# Editing an antibody Fv against a DUF2218 protein

The target, a DUF2218 domain-containing protein from Roseobacteraceae (possibly just one domain of it): MRADTTAQGVADTKMASRYLQQLCKHWSHKAETAFDAEKGTIVFESGESVSLKAAFDQLHVEVTTKDSAGLDPFCKVVAEHLERFGFREDFSVTWQTV

The starting antibody Fv: VH: QVQLQESGPGLVKPSETLSLTCTVSGGSISAGIHDWGWIRQPPGKGLEWIGSIESMGFAQYNPSLKSRVTISVDTSKNQFSLKMNSMTAADTAVYYCARSGSKKDKESGRLLFGNLAYWGQGTLVTVSS VL: QSALTQPPSVSGAPGQRVAISCTGSSADIEEGDYIHWYQQLPRTAPKLLIYGNSNRPSGVPDRFSGSQSGTSASLVITGLQPEDEADYFCQSYDIDDERYVFGTGTKVTVL

The two are predicted to dock like this:
């Protein structure tokens, strides 16, 4: 069980850099974002944050929330946004079990 | 099940601001990932998407209306709202609120999204001097 | 580019087949995109009729069917009934611009 406020996820894709940049651009108007083709960060005023890294064949995602109750809902929000961007392929985010 | 209800004035004077509220029941506006949208329909005319707001509070707008529209969410009241400045007679329409649909196909795993699955009854707004 | 094109009206006798086209540019509709359809009975809100090109929500009769090919989509009604007299709208979602785009609407008349 993750008894904290951080979760890590992985998705298999050769389009990791594209989805990373799409997510960062999607939230850039309301969150503090910094990104390039290989890594990105998104920080919300409400306390949630996302860290992304694009590898050749995987997208790595780390989410952090203000408290543990918000973690699973926010993981779902992040995963579902990425899965919309990747809808043309078989793409899903798998969250790590502790 | 999720239900949506529009509320607000039916009459607005030219140049003034329209303010509408959509009250959500049967589900939380903050739960899950959904777009919460405003659509309008002038009498006898087609549907025009005004804009939508998503679960993290980020809004997207129809480019033709963006300069005078604001959509916001109030999670404590389970509501989202529309403000539209500088109303004219051309803005007379039935205004609907709606929620998006999203469903994974069990066999293919494909995400079927981008529709508007739930609609309010609509409220007529007349812009008249 | 601001709206998908539909014929303004189509008509048919009870029991017949009618088809409604929905056409956009390649920027509005391309292979792999989803087209959704709505039925709007007189003085009511639109109701989702077809989603993801060809899927019917629970409660929608199988005489309604949808398809998509290239920059065009089609809604077909077979076994036309008097209660099918309504306006029908197609709609796409532009994932790149994150916006909803409706068709111009088609009035179906049952003769």
């Amino acid at each position: 069980m993750r008894a904290d406020t951080t979760a890590q996820g992985v998705a298999d894709t050769k389009m990791a850099s594209r989805y990373l940049q799409q997510l960062c651009k999607h939230w850039s108007h309301k969150a503090e974002t910094a990104f390039d083709a290989e890594k990105g960060t998104i920080v919300f005023e409400s306390g949630e944050s996302v860290s992304l890294k694009a590898a050749f064949d995987q997208l790595h995602v780390e989410v952090t929330t203000k408290d543990s109750a918000g973690l699973d809902p926010f993981c779902k929000v992040v995963a579902e946004h990425l899965e919309r961007f990747g809808f043309r392929e078989d793409f899903s985010v798998t969250w790590q079990t502790v | 099940q999720v239900q949506l209800q529009e509320s607000g004035p039916g009459l607005v004077k030219p140049s003034e601001t329209l303010s509408l509220t959509c009250t959500v029941s049967g589900g939380s506006i903050s739960a899950g990932i959904h777009d919460w949208g405003w659509i309008r329909q002038p009498p006898g005319k087609g549907l025009e998407w005004i804009g939508s707001i998503e679960s993290m509070g980020f809004a997207q707008y129809n480019p033709s209306l963006k300069s005078r529209v604001t959509i916001s969410v109030d999670t404590s009241k389970n509501q989202f709202s529309l403000k539209m400045n500088s109303m004219t007679a051309a803005d007379t329409a039935v205004y609907y609120c709606a929620r998006s649909g999203s469903k994974k196909d069990k066999e293919s795993g494909r995400l079927l999204f981008g529709n508007l699955a739930y609609w309010g009854q609509g409220t007529l707004v007349t812009v008249s001097s | 580019q601001s709206a998908l094109t539909q014929p303004p009206s189509v008509s048919g006798a009870p029991g017949q087949r009618v088809a409604i086209s929905c056409t956009g540019s390649s920027a509005d509709i391309e292979e792999g995109d989803y087209i959704h359809w709505y039925q709007q009975l007189p003085r009511t809100a639109p109701k989702l009729l077809i989603y993801g090109n060809s899927n019917r929500p629970s409660g929608v009769p199988d005489r309604f069917s949808g398809s998509q090919s290239g920059t065009s989509a089609s809604l077909v009604i077979t076994g036309l009934q008097p209660e099918d007299e309504a306006d029908y709208f197609c709609q796409s979602y532009d994932i790149d611009d994150e916006r909803y785009v409706f068709g111009t609407g088609t009035k179906v008349t049952v003769l």

The site combined a helical surface, including His26, Trp27 and Glu80 through Phe85, with the loop beginning at Phe87. Binder residues carry the prefix HC or LC, for heavy or light chain, and unprefixed residues are the target's. Numbering runs sequentially along each chain, not by an antibody scheme.

In the starting model, HC Asp35, HC Lys104 and LC Asp33 formed salt bridges with Arg84, Glu83 and Arg88, respectively. HC Glu54 hydrogen-bonded to Trp27 and His81, while HC Phe113 and LC Tyr34 lay against Phe87. Every structure and binding effect here came from computation, not measurement.

## HC Lys104 to Glu

With HC lysine 104 to glutamate, the binder was predicted to grip the target less well. The lysine had paired with Glu83, whereas the glutamate found no steady partner, probably because the two acids repelled. A new contact between HC Arg110 and Glu89 did not compensate.

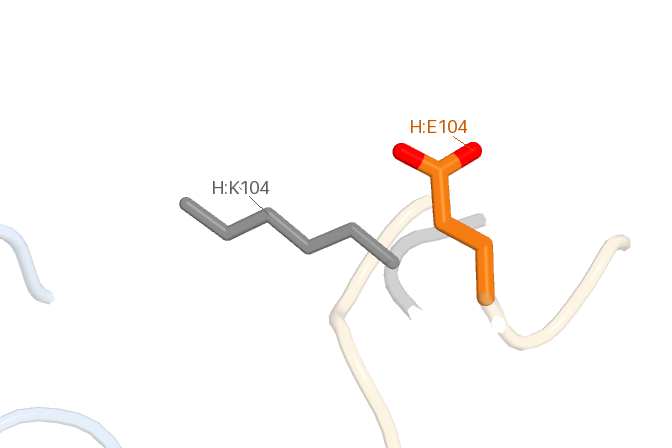
HC lysine 104 to glutamate, with the old binder laid onto the new pose, the old side chain gray, the new one orange and no target residue (otherwise blue) near enough to draw. Each close-up shows one of several predicted models, with close polar atoms joined by dashes; only those that persist from model to model count as bonds in the text.

## HC Glu54 to Asn, LC Tyr34 to Ile

With HC glutamate 54 to asparagine and LC tyrosine 34 to isoleucine in place, the variant was predicted to fall far below the current lead. It could not be placed reliably on the target. Asparagine lacks the reach and charge of the glutamate that had bonded to Trp27 and His81, and isoleucine offers Phe87 no ring. Either change could have been responsible.

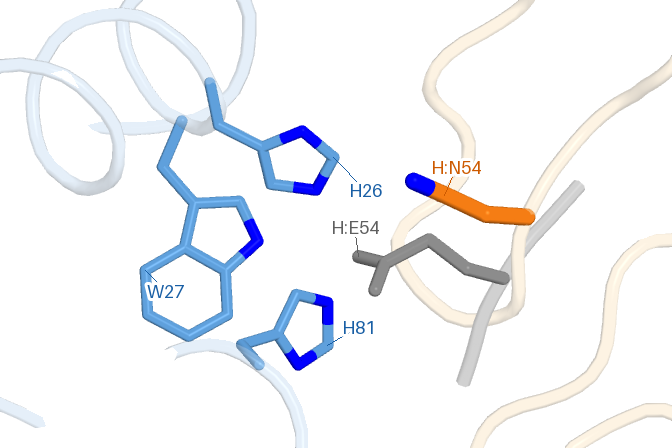
HC glutamate 54 to asparagine, with His26, Trp27 and His81.

## HC Asp35 to Trp, LC Tyr34 to Glu

For HC aspartate 35 to tryptophan with LC tyrosine 34 to glutamate, predicted binding dropped sharply, and the pose was uncertain. A bulky ring replaced the acid paired with Arg84, while an acid replaced the ring against Phe87. Both plausibly mismatched their old partners.

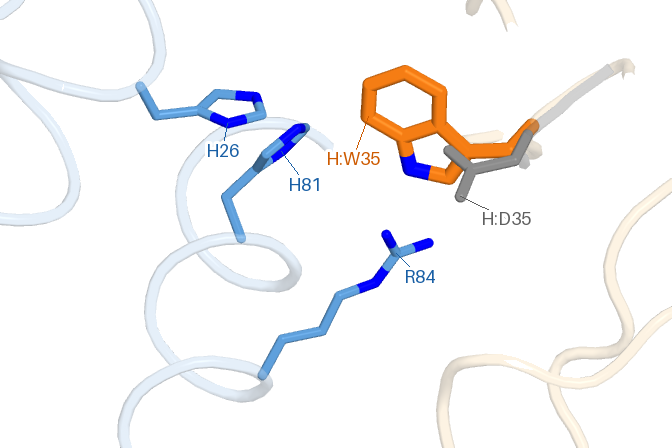
HC aspartate 35 to tryptophan, laid onto the earlier pose, with His26, His81 and Arg84.

## HC His34 to Val, Lys104 to Asn, Leu111 to Ala, Phe113 to Arg

With HC histidine 34 to valine, lysine 104 to asparagine, leucine 111 to alanine and phenylalanine 113 to arginine, the modelled grip was much weaker. No dependable pose emerged. HC His34 had lacked a steady contact and HC Leu111 had only grazed Arg84. Likelier causes were removing the charge facing Glu83 and putting a positive one where HC Phe113 had touched Arg84 and Phe87.

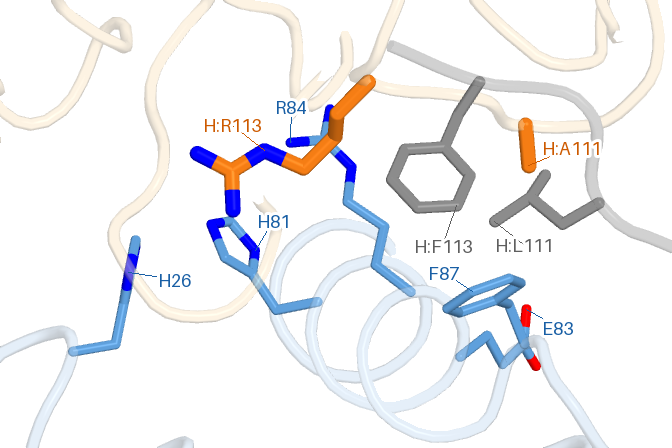
HC phenylalanine 113 to arginine and leucine 111 to alanine, laid onto the earlier pose, with His26, His81, Glu83, Arg84 and Phe87.

## HC Gly32 to Lys, Ile33 to Val, Lys104 to Glu, LC Glu98 to Ile

Carrying HC glycine 32 to lysine, isoleucine 33 to valine and lysine 104 to glutamate, plus LC glutamate 98 to isoleucine, the variant was expected to underperform badly. Its placement was unresolved. The HC 104 charge reversal had already hurt alone. Trimming the side chain against Glu80 and His81, or giving up LC Glu98's hydrogen bond to His26, may have compounded it.

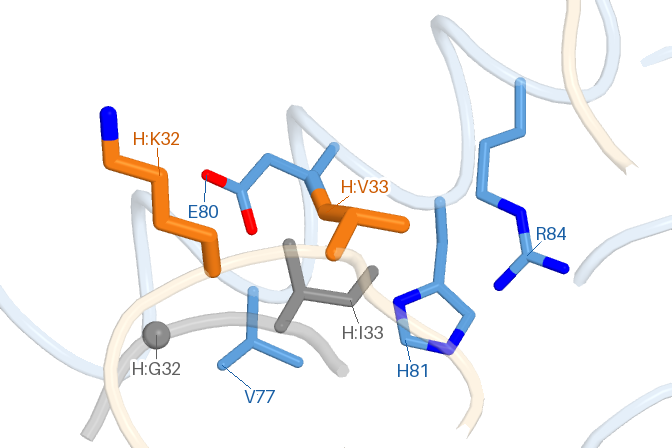
HC isoleucine 33 to valine and glycine 32 to lysine, with Val77, Glu80, His81 and Arg84.

## HC Glu54 to Asp, Phe113 to Tyr

The prediction for HC glutamate 54 to aspartate with phenylalanine 113 to tyrosine was a steep fall in binding. Conservative as both edits were, the pose became unreliable. The shorter acid may not have reached Trp27 and His81, or the added hydroxyl may have fitted poorly beside Arg84 and Phe87.

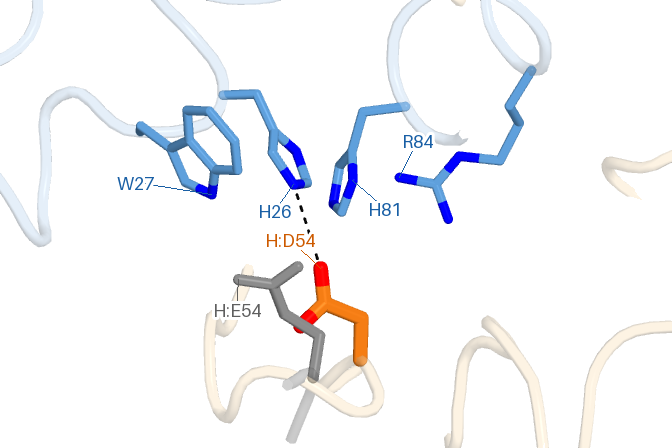
HC glutamate 54 to aspartate, with His26, Trp27, His81 and Arg84.

## HC Lys104 to Arg

With HC lysine 104 to arginine, the binder was predicted to grip better, and this variant became the current lead. The salt bridge to Glu83 persisted. Arginine's longer reach and forked guanidinium group probably engaged the carboxylate more favorably.

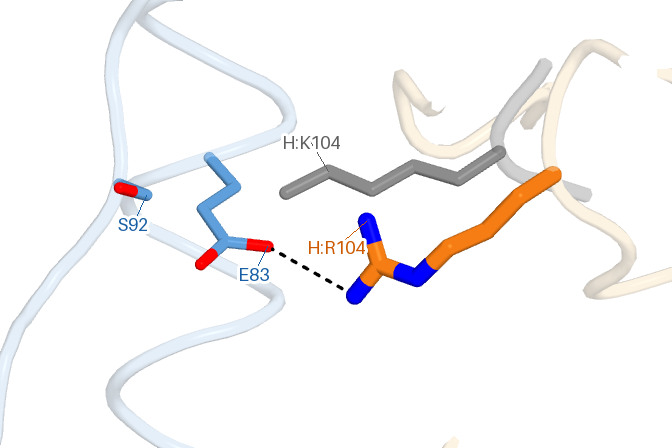
HC lysine 104 to arginine, with Glu83 and Ser92.

## HC Leu111 to Ala

With HC leucine 111 to alanine in place, the model showed the variant trailing the current lead. Leucine had brushed Glu80 and Arg84, while alanine merely brushed Phe87. Some contacts appeared elsewhere, but HC Arg104 lost Glu83 and HC Met56 left Trp27. The leucine may therefore have helped position its loop despite touching so little.

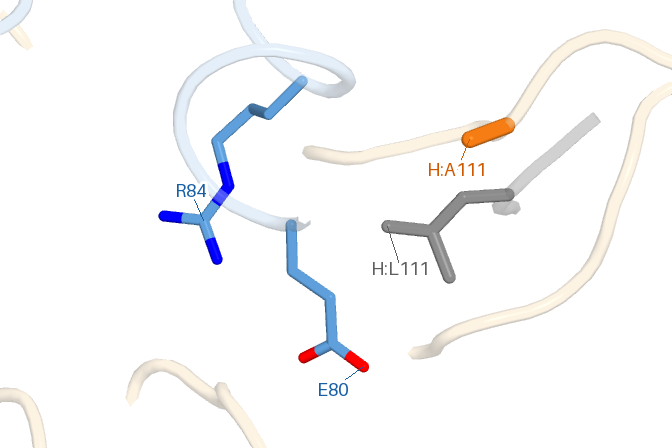
HC leucine 111 to alanine, with Glu80 and Arg84.

## HC Phe58 to Met, Arg104 to Asn

For HC phenylalanine 58 to methionine with arginine 104 to asparagine, computed binding went down. Methionine rested on His29 and Lys30, where phenylalanine had rested on His26. Asparagine gave up the Glu83 salt bridge, and HC Glu54 lost its bond to Trp27. The result fitted a preference for positive charge at HC 104, without isolating it.

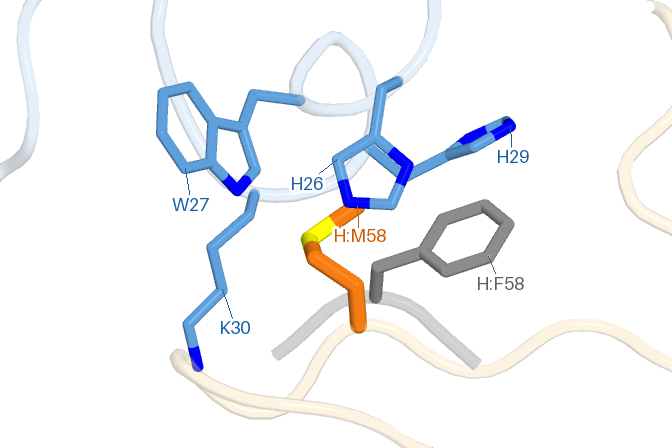
HC phenylalanine 58 to methionine, with His26, Trp27, His29 and Lys30.

## HC Asp35 to Glu, Glu54 to Ile, Met56 to Val, LC Asp33 to Glu

With HC aspartate 35 to glutamate, glutamate 54 to isoleucine and methionine 56 to valine, plus LC aspartate 33 to glutamate, the predicted grip was far poorer. The model settled on no clear pose. The acids facing Arg84 and Arg88 grew longer, and the side chain against Trp27, Phe44 and Phe74 shrank. Isoleucine's inability to make HC Glu54's hydrogen bonds was one plausible cause.

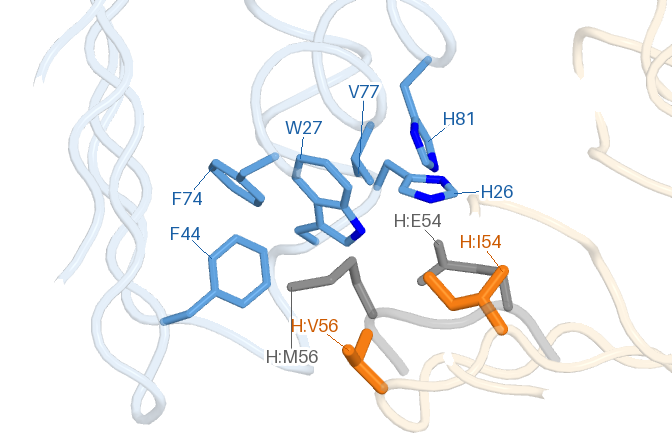
HC methionine 56 to valine and glutamate 54 to isoleucine, laid onto the earlier pose, with His26, Trp27, Phe44, Phe74, Val77 and His81.

## HC Asn115 to Tyr, LC Glu30 to Arg

With HC asparagine 115 to tyrosine and LC glutamate 30 to arginine in place, the variant was predicted to outbind the current lead, and replaced it. The edited residues' contacts did not explain this: HC 115 had no steady partner either way, and LC 30 traded a salt bridge with Arg88 for a like charge beside it. The gain may have been indirect, since HC Leu111 settled against Glu83 and Arg84, while HC Ile33 shifted its packing from His81 and Arg84 toward Val77.

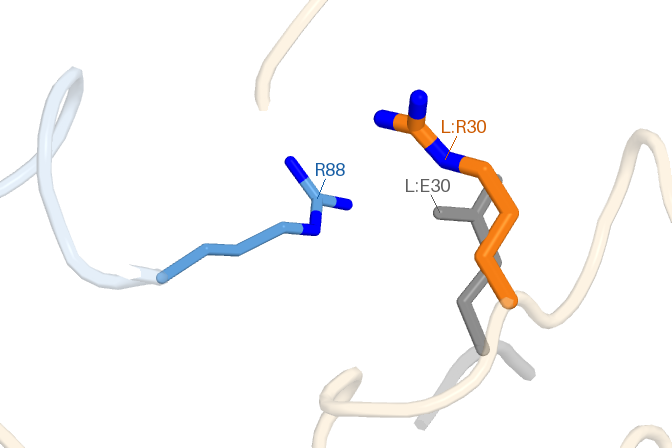
LC glutamate 30 to arginine, with Arg88.

## HC Ile33 to Leu, Glu54 to Arg, Phe58 to Tyr, LC Gly32 to Asp

For HC isoleucine 33 to leucine, glutamate 54 to arginine and phenylalanine 58 to tyrosine, plus LC glycine 32 to aspartate, predicted binding fell steeply. No trustworthy pose remained. HC Glu54 had been bonding to His26 and His81, so its charge reversal was the chief suspect, though the changes beside Glu80, Trp27 and Phe87 could also have mattered.

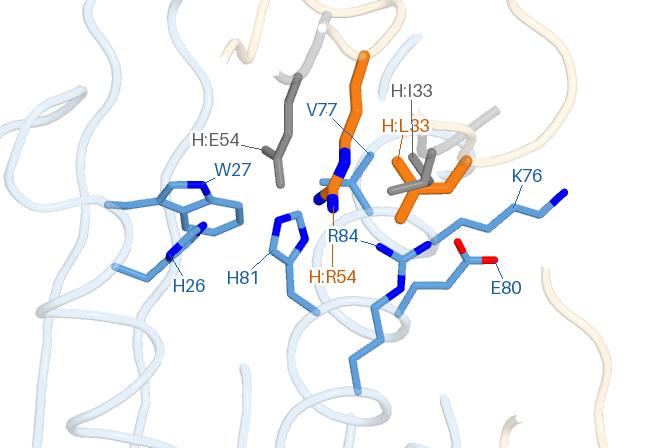
HC isoleucine 33 to leucine and glutamate 54 to arginine, with His26, Trp27, Lys76, Val77, Glu80, His81 and Arg84.

## HC Gly57 to Pro, Leu111 to Phe, LC Gly32 to Arg, Asp33 to Glu

With HC glycine 57 to proline and leucine 111 to phenylalanine, plus LC glycine 32 to arginine and aspartate 33 to glutamate, the modelled grip weakened. The phenylalanine added Glu80 to the leucine's contacts, and LC Arg32 only skimmed Phe87, as glycine had. However, proline lost the backbone hydrogen bond to Lys30, and LC Glu33 did not keep the Arg88 salt bridge. These polar losses may have outweighed the added packing.

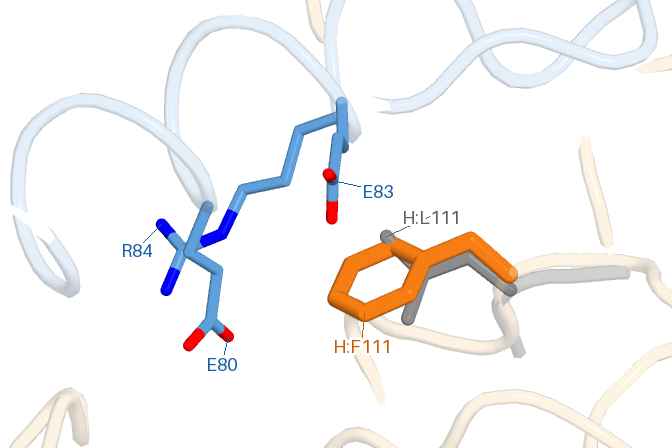
HC leucine 111 to phenylalanine, with Glu80, Glu83 and Arg84.

## HC Ser102 to Asn, Leu111 to Tyr

With HC serine 102 to asparagine and leucine 111 to tyrosine in place, the variant was expected to lag far behind the current lead. Serine had grazed Arg84 and leucine had lain against Glu83 and Arg84, but neither replacement held a steady contact. HC Arg104 also lost Glu83 and HC Phe113 left Phe87, suggesting that the larger side chains displaced CDR-H3.

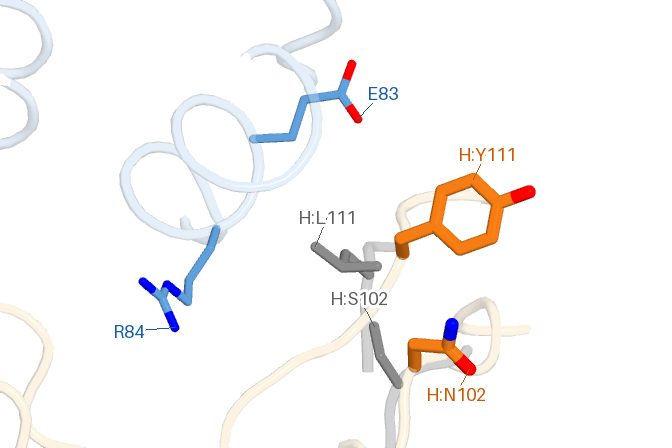
HC leucine 111 to tyrosine and serine 102 to asparagine, with Glu83 and Arg84.

## HC Ile33 to Leu, Met56 to Glu, Gly109 to Arg, Phe113 to Ile

For HC isoleucine 33 to leucine, methionine 56 to glutamate, glycine 109 to arginine and phenylalanine 113 to isoleucine, predicted binding rose, and the variant became the current lead. HC Arg109 made a salt bridge to Asp90 where glycine had had no steady partner. HC Arg104 also bonded to the Phe91 backbone, and HC Arg110 met Glu89.

HC Leu33 packed against Glu80, His81 and Arg84, and HC Ile113 preserved the contacts with Arg84 and Phe87. HC Glu56 abandoned Phe44 and Phe74, only grazing Val77. Closer engagement of the acidic loop was a plausible source of the gain, but no single edit could be credited.

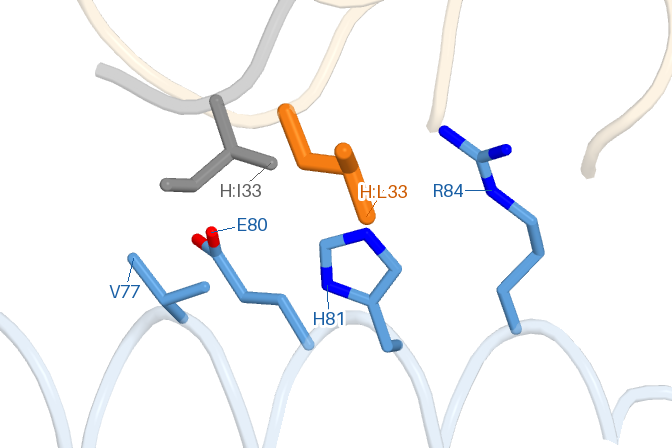
HC isoleucine 33 to leucine, with Val77, Glu80, His81 and Arg84.

## HC Ser30 to Thr, LC Ile29 to Leu

With HC serine 30 to threonine and LC isoleucine 29 to leucine, the predicted grip was about the same, and the current lead stayed. Neither position steadily touched the target, before or after. LC Glu98 gained a salt bridge to Arg84 and LC Arg30 was no longer close to Arg18, without evident benefit.

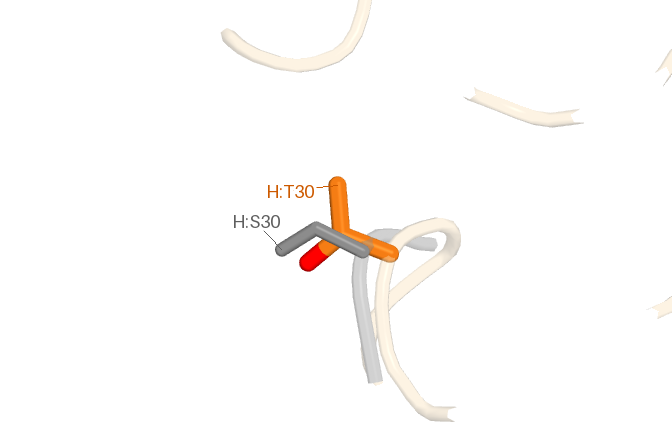
HC serine 30 to threonine, with no target residue near enough to draw.

## HC Leu33 to Ile

With HC leucine 33 to isoleucine in place, the variant roughly matched the current lead in the prediction and was not adopted. Isoleucine kept Glu80 and His81 and traded Arg84 for Val77. This reversion suggested that either isomer fitted, and that leucine had contributed little to the earlier gain.

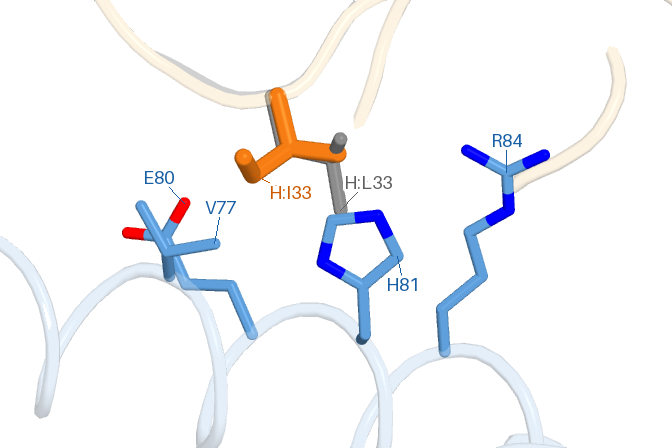
HC leucine 33 to isoleucine, with Val77, Glu80, His81 and Arg84.

## HC Glu54 to His, Arg104 to Ser

For HC glutamate 54 to histidine with arginine 104 to serine, computed binding dropped heavily, leaving no credible pose. HC Glu54 had linked His26, His81 and Arg84, while HC Arg104 had held Glu83 and the Phe91 backbone. The pair probably removed charged anchors from both CDR-H2 and CDR-H3.

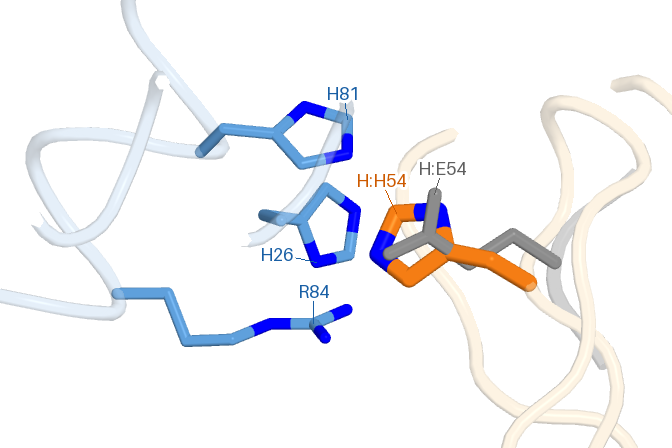
HC glutamate 54 to histidine, laid onto the earlier pose, with His26, His81 and Arg84.

## The final design and the target's preferences

The best design overall: VH: QVQLQESGPGLVKPSETLSLTCTVSGGSISAGLHDWGWIRQPPGKGLEWIGSIESEGFAQYNPSLKSRVTISVDTSKNQFSLKMNSMTAADTAVYYCARSGSKRDKESRRLLIGYLAYWGQGTLVTVSS VL: QSALTQPPSVSGAPGQRVAISCTGSSADIREGDYIHWYQQLPRTAPKLLIYGNSNRPSGVPDRFSGSQSGTSASLVITGLQPEDEADYFCQSYDIDDERYVFGTGTKVTVL

It differed from the start by HC Leu33, Glu56, Arg104, Arg109, Ile113 and Tyr115, and LC Arg30. It was predicted to bind far better, with a confidently modelled interface.

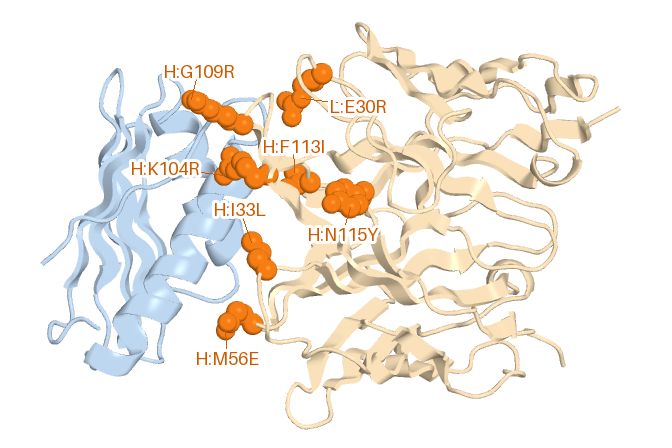
The final complex, with the target pale blue, the binder pale orange and side chains differing from the start as orange spheres.

The predictions favored positive charge toward the target's acids: arginine at HC 104 for Glu83 and, less certainly, at HC 109 for Asp90. They also favored keeping HC Glu54 against His26, His81 and Arg84. Every variant that replaced it fared far worse, though always alongside other edits. HC Asp35 and LC Asp33 supplied acids for Arg84 and Arg88, while LC Asp96 engaged Arg18 and Gln22, and LC Glu98 bonded to His26.

Between these charges, the models favored hydrophobic packing: leucine or isoleucine at HC 33, leucine at HC 111, HC Phe58 against Trp27, and HC Ile113, LC Tyr34 and LC Ile95 around Phe87. The changes to avoid, on these predictions, were removing the positive charge at HC 104, altering HC Glu54, and shrinking or perhaps enlarging HC Leu111.